Mutations in a minibinder against a Bacillales putative restriction endonuclease domain-containing protein

Target sequence: MKEKKRTEHNIVKETGWTVEDYYQLPEDGNQYEIIHGQLELKPSPSTTHQRLSQRLERRLVDTCENEYIVMYAPVDVILSENETRQPDILMIHRSREHIIEEHAVVGPPDLVIEILSPNSAKRDRTVKRESYAGFGIPEYWIVDPFNLTIEQYVLTAQNHPYELLHIFDAGDTVTSECIPCVSFTVEEVLKI

Starting binder: SRLEIVIEALYAANRILFALGDLEKEYEAAGDEEGVRRVEELKDRLMEMFDVLIRMFKEERRRQ

Predicted structure:
């Protein structure tokens, strides 16, 4: 199917952005997210970020592909009418494969992973973290290529904030609280 | 040990972050823009502290 060009319509407003508005954006080569009804530019990733994403995705597929679908950016995740995300990596149990639609993942993944870039740390640790918890995503990771760590956040109950469960560092094997098949060393991913 | 103390500080910092999130929601519901701004300032300072604590965590791990 031929994709309709977005350049025919521009929507300019500070808040109140919807998923419908999102798909009417002009194709300008940029990636965007809608966070609490506000349109946010998602910066182009560095080559380091791309290499880390590829290495991490491969490790997750290696041990989890039989049970989970692993996807990586660019991929739209629609969490509500006013919330869209493009997480760096996500995992969805195959029993929930039906939420993966042609144009987007519609609903909460089982795991979302964000890889920090310059100027993203506050958002990933505050607004996005609060948002992902609010939509019931059971586990959230922040991969910090600067400190060479992986922060693991988990939900202990619906409508509760994430709790920081572990900080994985060099020499550690990363395991998931919610996804038993996850197993890889920090070095396999973060040492480029 | 120092490592255990740094880990405890990281857990405490995380609990403060989620409490600040709840506080911000209260200010937002009340339309209190100054309250929201003050919470955002506190989050900024806490993020700086968290980054320092992560570096201290790594240093203490290396000494083990």

All structures and outcomes here came from computational prediction, and none was measured in an experiment.

The first variant, with phenylalanine in place of Ile7 in the binder's first helix, was strongly favored by the calculation. Isoleucine had made no steady contact with the target, whereas the ring lay against the target strand from Leu164 through Leu165 and His166 to Ile167. The larger side chain probably covered a partly hydrophobic surface that isoleucine could not reach. This variant became the current lead.

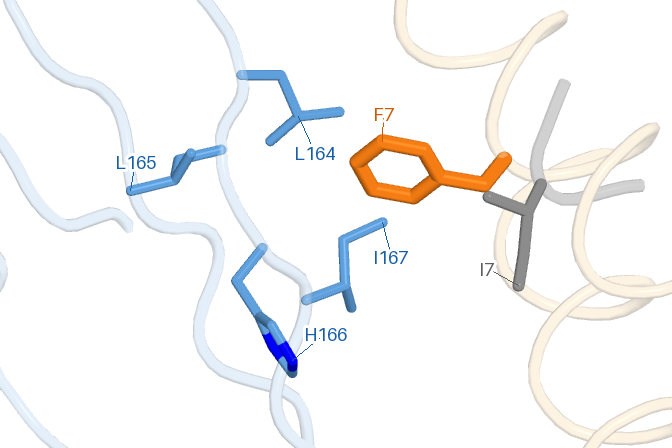
Phenylalanine in place of Ile7 beside target residues Leu164 to Ile167, with the old side chain gray, the new one orange and the target blue. Dashes in these pictures mark polar contacts in a single prediction; the text follows the consensus of the predictions, so the two can differ.

Leucine in place of Phe18, further along the same helix, was predicted to be neutral. The ring had touched target Arg129, Glu130, Pro161 and Tyr162, and leucine kept only Pro161. The ring's wider reach apparently added little, and the lead was unchanged.

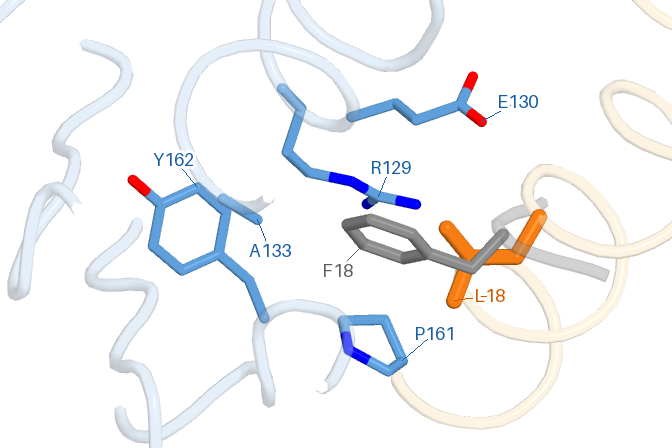
Leucine in place of Phe18, near target Arg129, Glu130, Pro161 and Tyr162.

With glutamine in place of Tyr11, also in the first helix, the modelled interaction got stronger. Tyrosine had hydrogen-bonded to target Glu163 and rested against it and Leu164. Glutamine stayed against Leu164 and hydrogen-bonded to its backbone. A backbone group is held more rigidly than a glutamate side chain and may have made the better partner. Gln11 was carried forward.

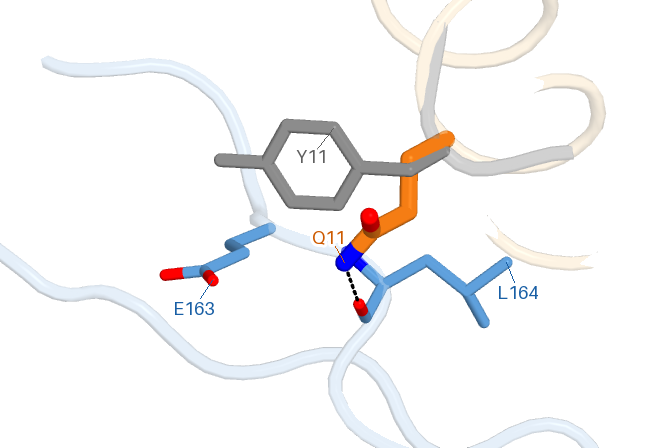
Glutamine in place of Tyr11, with target Glu163 and Leu164.

The next variant combined glutamate in place of Phe7, glycine in place of Glu41 and tyrosine in place of Phe50, and was strongly disfavored. Glu7 lost the ring's hold on the target strand. In the second helix, Tyr50 kept contact with target Arg125 but traded Glu151 for a hydrogen bond to Tyr153. Position 41 made no steady contact either way, though glycine can destabilize a helix. Losing Phe7 was a likely cause, but the effects could not be separated. None of these mutations was kept.

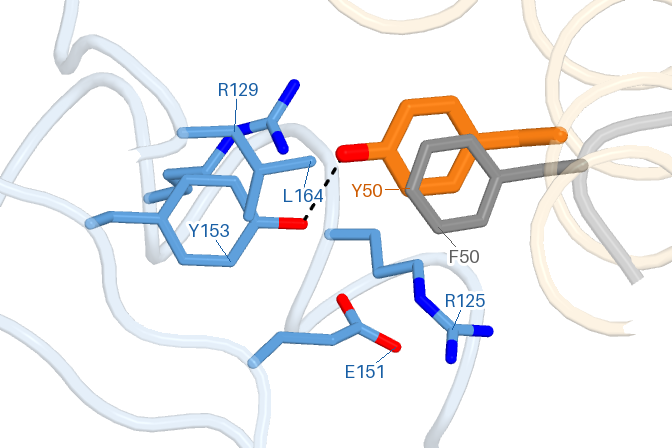
Tyrosine in place of Phe50, among target Arg125, Glu151 and Tyr153.

Tyrosine in place of Phe7 was predicted to be deleterious. It hydrogen-bonded to the backbone of target Leu164 and Leu165, but the packing against Leu164, His166 and Ile167 disappeared. Satisfying the hydroxyl may have drawn the ring out of its snug position, so the lead retained phenylalanine.

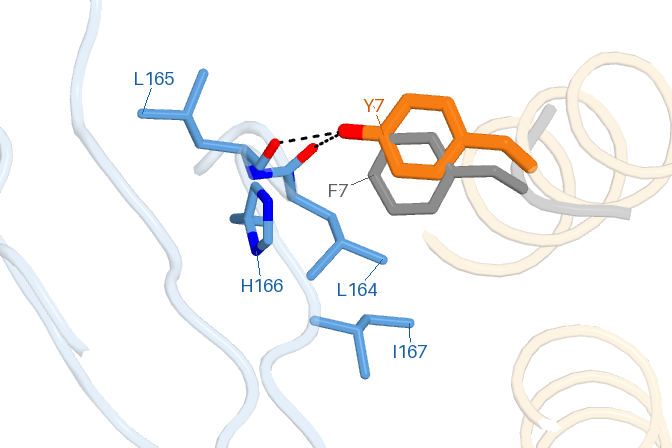
Tyrosine in place of Phe7, beside target residues Leu164 to Ile167.

The modelled interaction also got weaker with threonine in place of Leu10, in the first helix. Leucine had rested on target Ile167, while threonine touched Leu164 instead. A polar, beta-branched residue may have suited neither these hydrophobic neighbors nor the helix. Leu10 stayed.

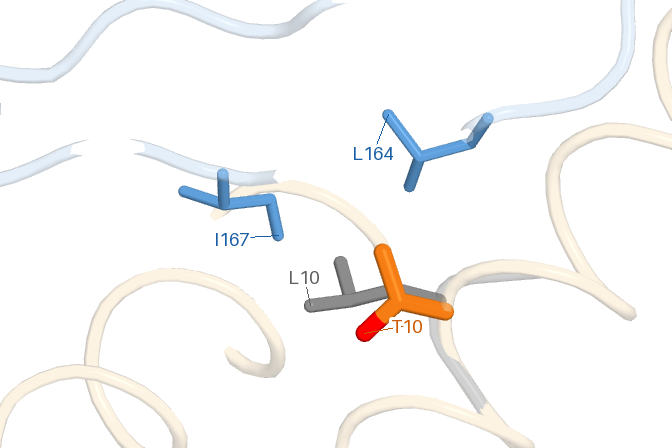
Threonine in place of Leu10, near target Leu164 and Ile167.

Tryptophan in place of Phe18 made no appreciable difference to the prediction and was not adopted. Like phenylalanine, it reached target Arg129, Glu130, Ala133 and Pro161, although it missed Tyr162. Together with the leucine result, this suggested that bulk mattered little here.

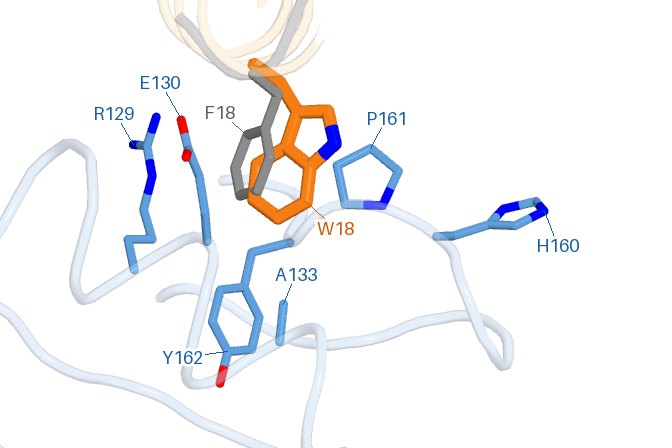
Tryptophan in place of Phe18, with target Arg129, Glu130, Ala133, Pro161 and Tyr162.

The calculation disfavored alanine in place of Phe7. The methyl group made no steady contact where the ring had covered target Leu164, His166 and Ile167, and the binder's Asn14 lost its contact with target Tyr153. This again pointed to the value of ring packing, and Phe7 remained.

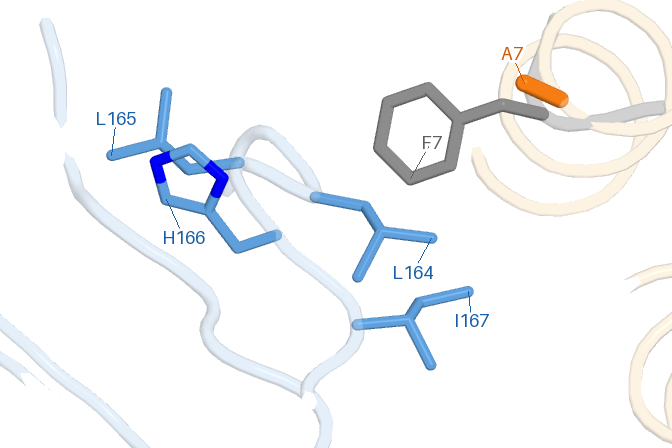
Alanine in place of Phe7, opposite target residues Leu164 to Ile167.

Alanine in place of Leu10 was predicted to be neutral. It only grazed target Leu164 and Ile167, while the binder's Phe50 gained contact with Leu164. Leucine's packing on Ile167 thus seemed dispensable, making polarity or branching a likelier explanation for the threonine result than reduced size. The lead kept Leu10.

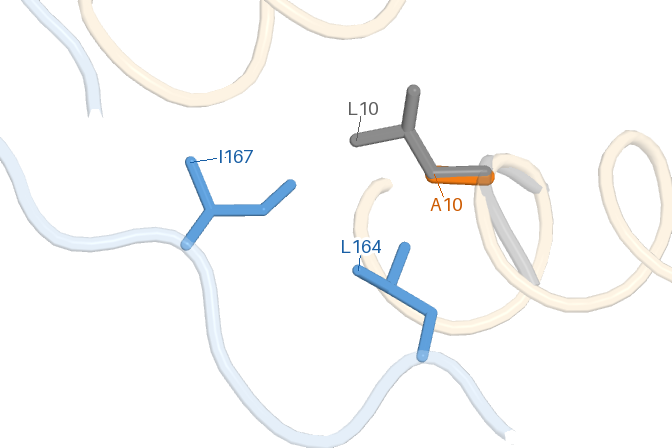
Alanine in place of Leu10, near target Leu164 and Ile167.

Leucine in place of Met47, in the second helix, was predicted to be beneficial and entered the lead. Both side chains lay against target Lys122 and Arg125, whose long hydrocarbon stems offer nonpolar surface despite their charged tips. The contacts did not explain the gain, though the less flexible leucine may have cost less to hold in place.

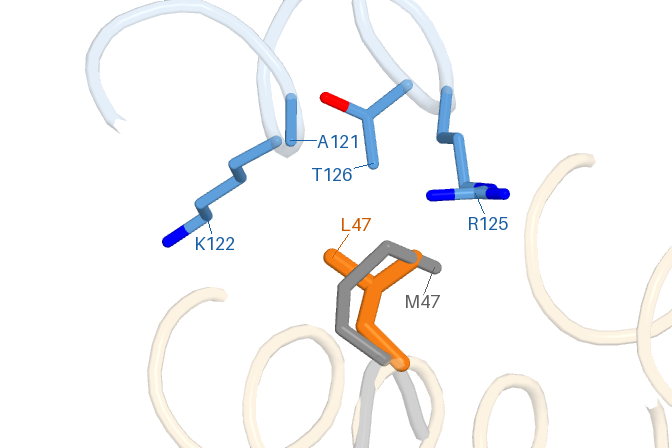
Leucine in place of Met47, against target Lys122 and Arg125.

With arginine in place of Lys25, in the first helix, the modelled interaction was essentially unchanged. Lysine had had no steady target partner, and arginine formed a salt bridge with target Glu130. Water competes for exposed charges, which may be why the new pair brought no benefit. It was not carried forward.

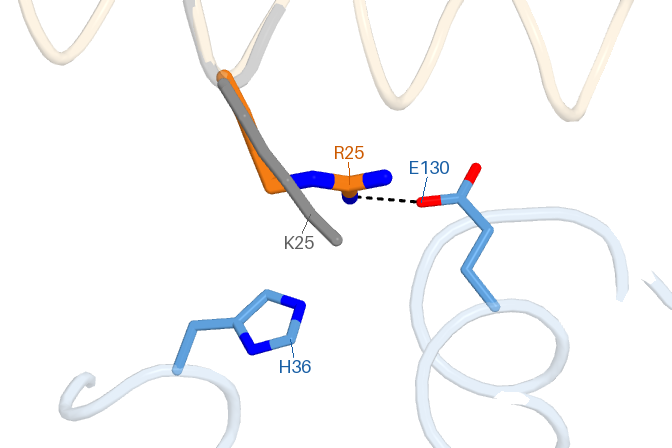
Arginine in place of Lys25, with target Glu130.

A variant with arginine in place of Asn14, glutamine in place of Arg55 and proline in place of Arg61 was predicted to be strongly deleterious. In the first helix, Arg14 gained a salt bridge with target Glu163 but lacked asparagine's hydrogen bond to Arg129, and the neighboring Phe18 lost part of its packing. In the second, Gln55 hydrogen-bonded to target Asn147, which arginine had only brushed. Pro61 gave up salt bridges with target Asp169 and Asp172, although the binder's Arg62 took them over. Crowding at position 14 or distortion of the helix by proline could have been responsible. The lead stayed as it was.

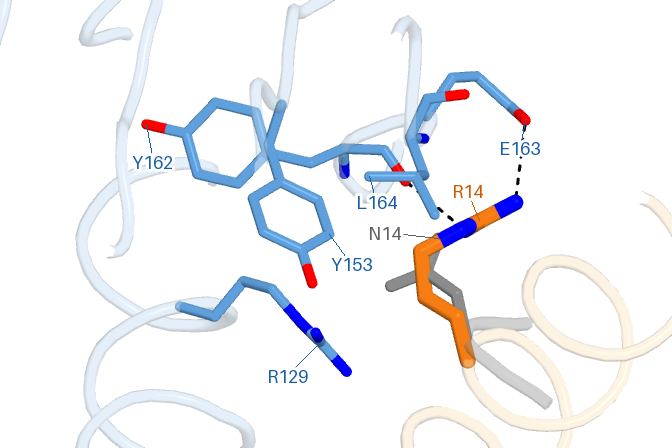
Arginine in place of Asn14, among target Arg129, Tyr153, Tyr162, Glu163 and Leu164.

Alanine in place of Leu3, valine in place of Ala13 and threonine in place of Phe18 were together favored by the calculation. Positions 3 and 13 of the first helix had no steady target contact before or after. Thr18 kept contact with target Pro161 and exchanged the ring's other packing for a hydrogen bond to Arg129, which also gained a bond to the backbone of the binder's Asn14. This polar network may have helped, but no variant isolated any of the mutations. All three passed into the current lead.

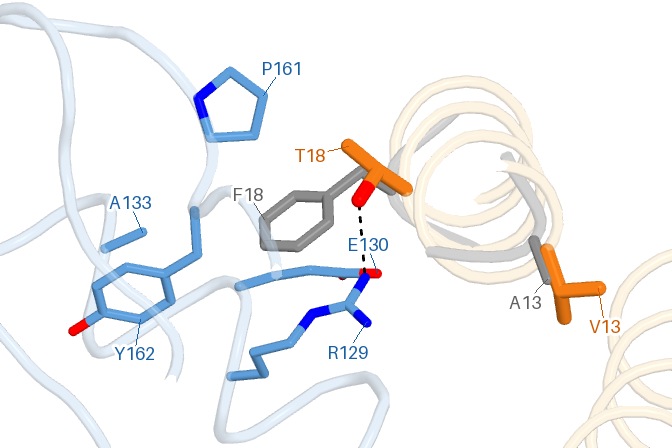
Threonine in place of Phe18 and valine in place of Ala13, with target Arg129, Glu130, Pro161 and Tyr162.

The modelled interaction got much weaker with lysine in place of Gln11, aspartate in place of Ile54 and alanine in place of Lys58. Lys11 lost the backbone hydrogen bond to target Leu164. In the second helix, Asp54 hydrogen-bonded to target Asn147, where isoleucine had packed, but brought negative charge close to Asp144 and Glu151. Ala58 lost lysine's bond to the Asn147 backbone and its packing on target Thr149 and Asp169. Repulsion and lost bonds could each have contributed, and the variant was dropped.

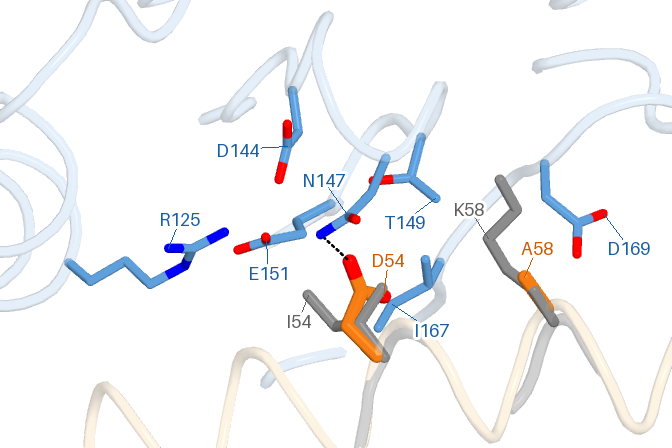
Aspartate in place of Ile54 and alanine in place of Lys58, near target Asp144, Asn147, Thr149, Glu151 and Asp169.

Isoleucine in place of Leu47 was predicted to be neutral. It met the same target residues, Lys122 and Arg125, suggesting that either branched hydrocarbon fitted there. Leu47 was retained.

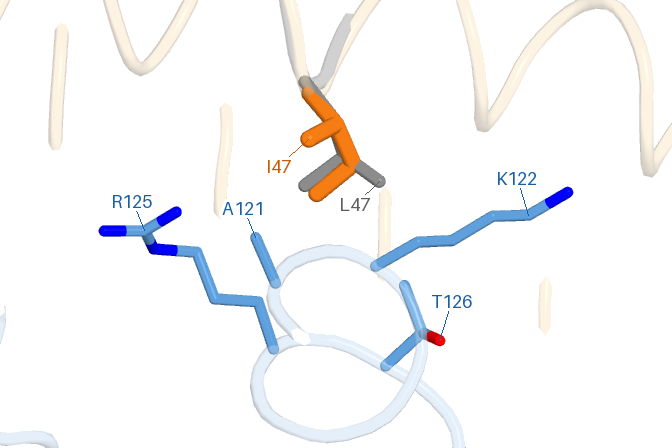
Isoleucine in place of Leu47, against target Lys122 and Arg125.

The best design overall carried Ala3, Phe7, Gln11, Val13, Thr18 and Leu47. The calculation strongly favored it over the starting binder and modelled its interface with confidence.

Final binder: SRAEIVFEALQAVNRILTALGDLEKEYEAAGDEEGVRRVEELKDRLLEMFDVLIRMFKEERRRQ

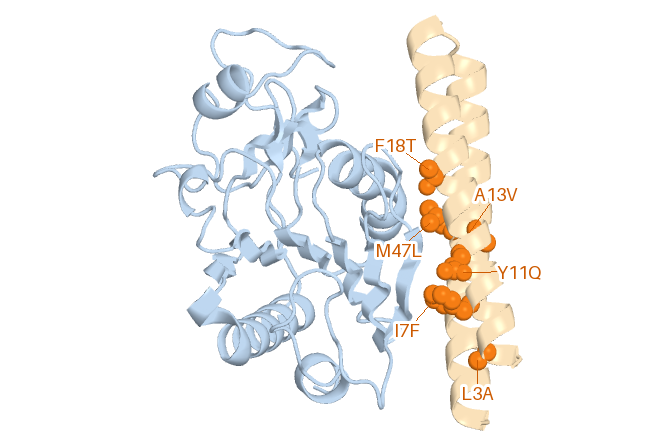
The final complex, with the target pale blue, the binder pale orange and side chains that differ from the start as orange spheres.

Against this target, the predictions favored above all a phenylalanine at binder position 7, covering the strand from Leu164 to Ile167. They also favored glutamine at 11, bonded to that strand's backbone, and leucine or isoleucine at 47, against target Lys122 and Arg125. Position 10 accepted leucine or alanine. Position 18 needed no large ring, and in the best design Thr18 joined Asn14 in hydrogen-bonding to target Arg129.

Other contacts in the final model were not tested singly. Binder Phe50, Ile54 and Phe57 supplied nonpolar packing, and Lys58 bonded to the backbone of target Asn147. Charges were largely complementary, with binder Glu40 and Asp44 meeting target Lys122, Arg15 meeting Glu163, and Arg61 meeting Asp169 and Asp172.

The predictions argued against small or hydroxyl-bearing side chains at position 7 and threonine at 10. Less certainly, because these came only in combinations, they cautioned against glutamate at 7, arginine at 14, glycine or proline within the second helix, and negative charge at 54 beside target Asp144 and Glu151.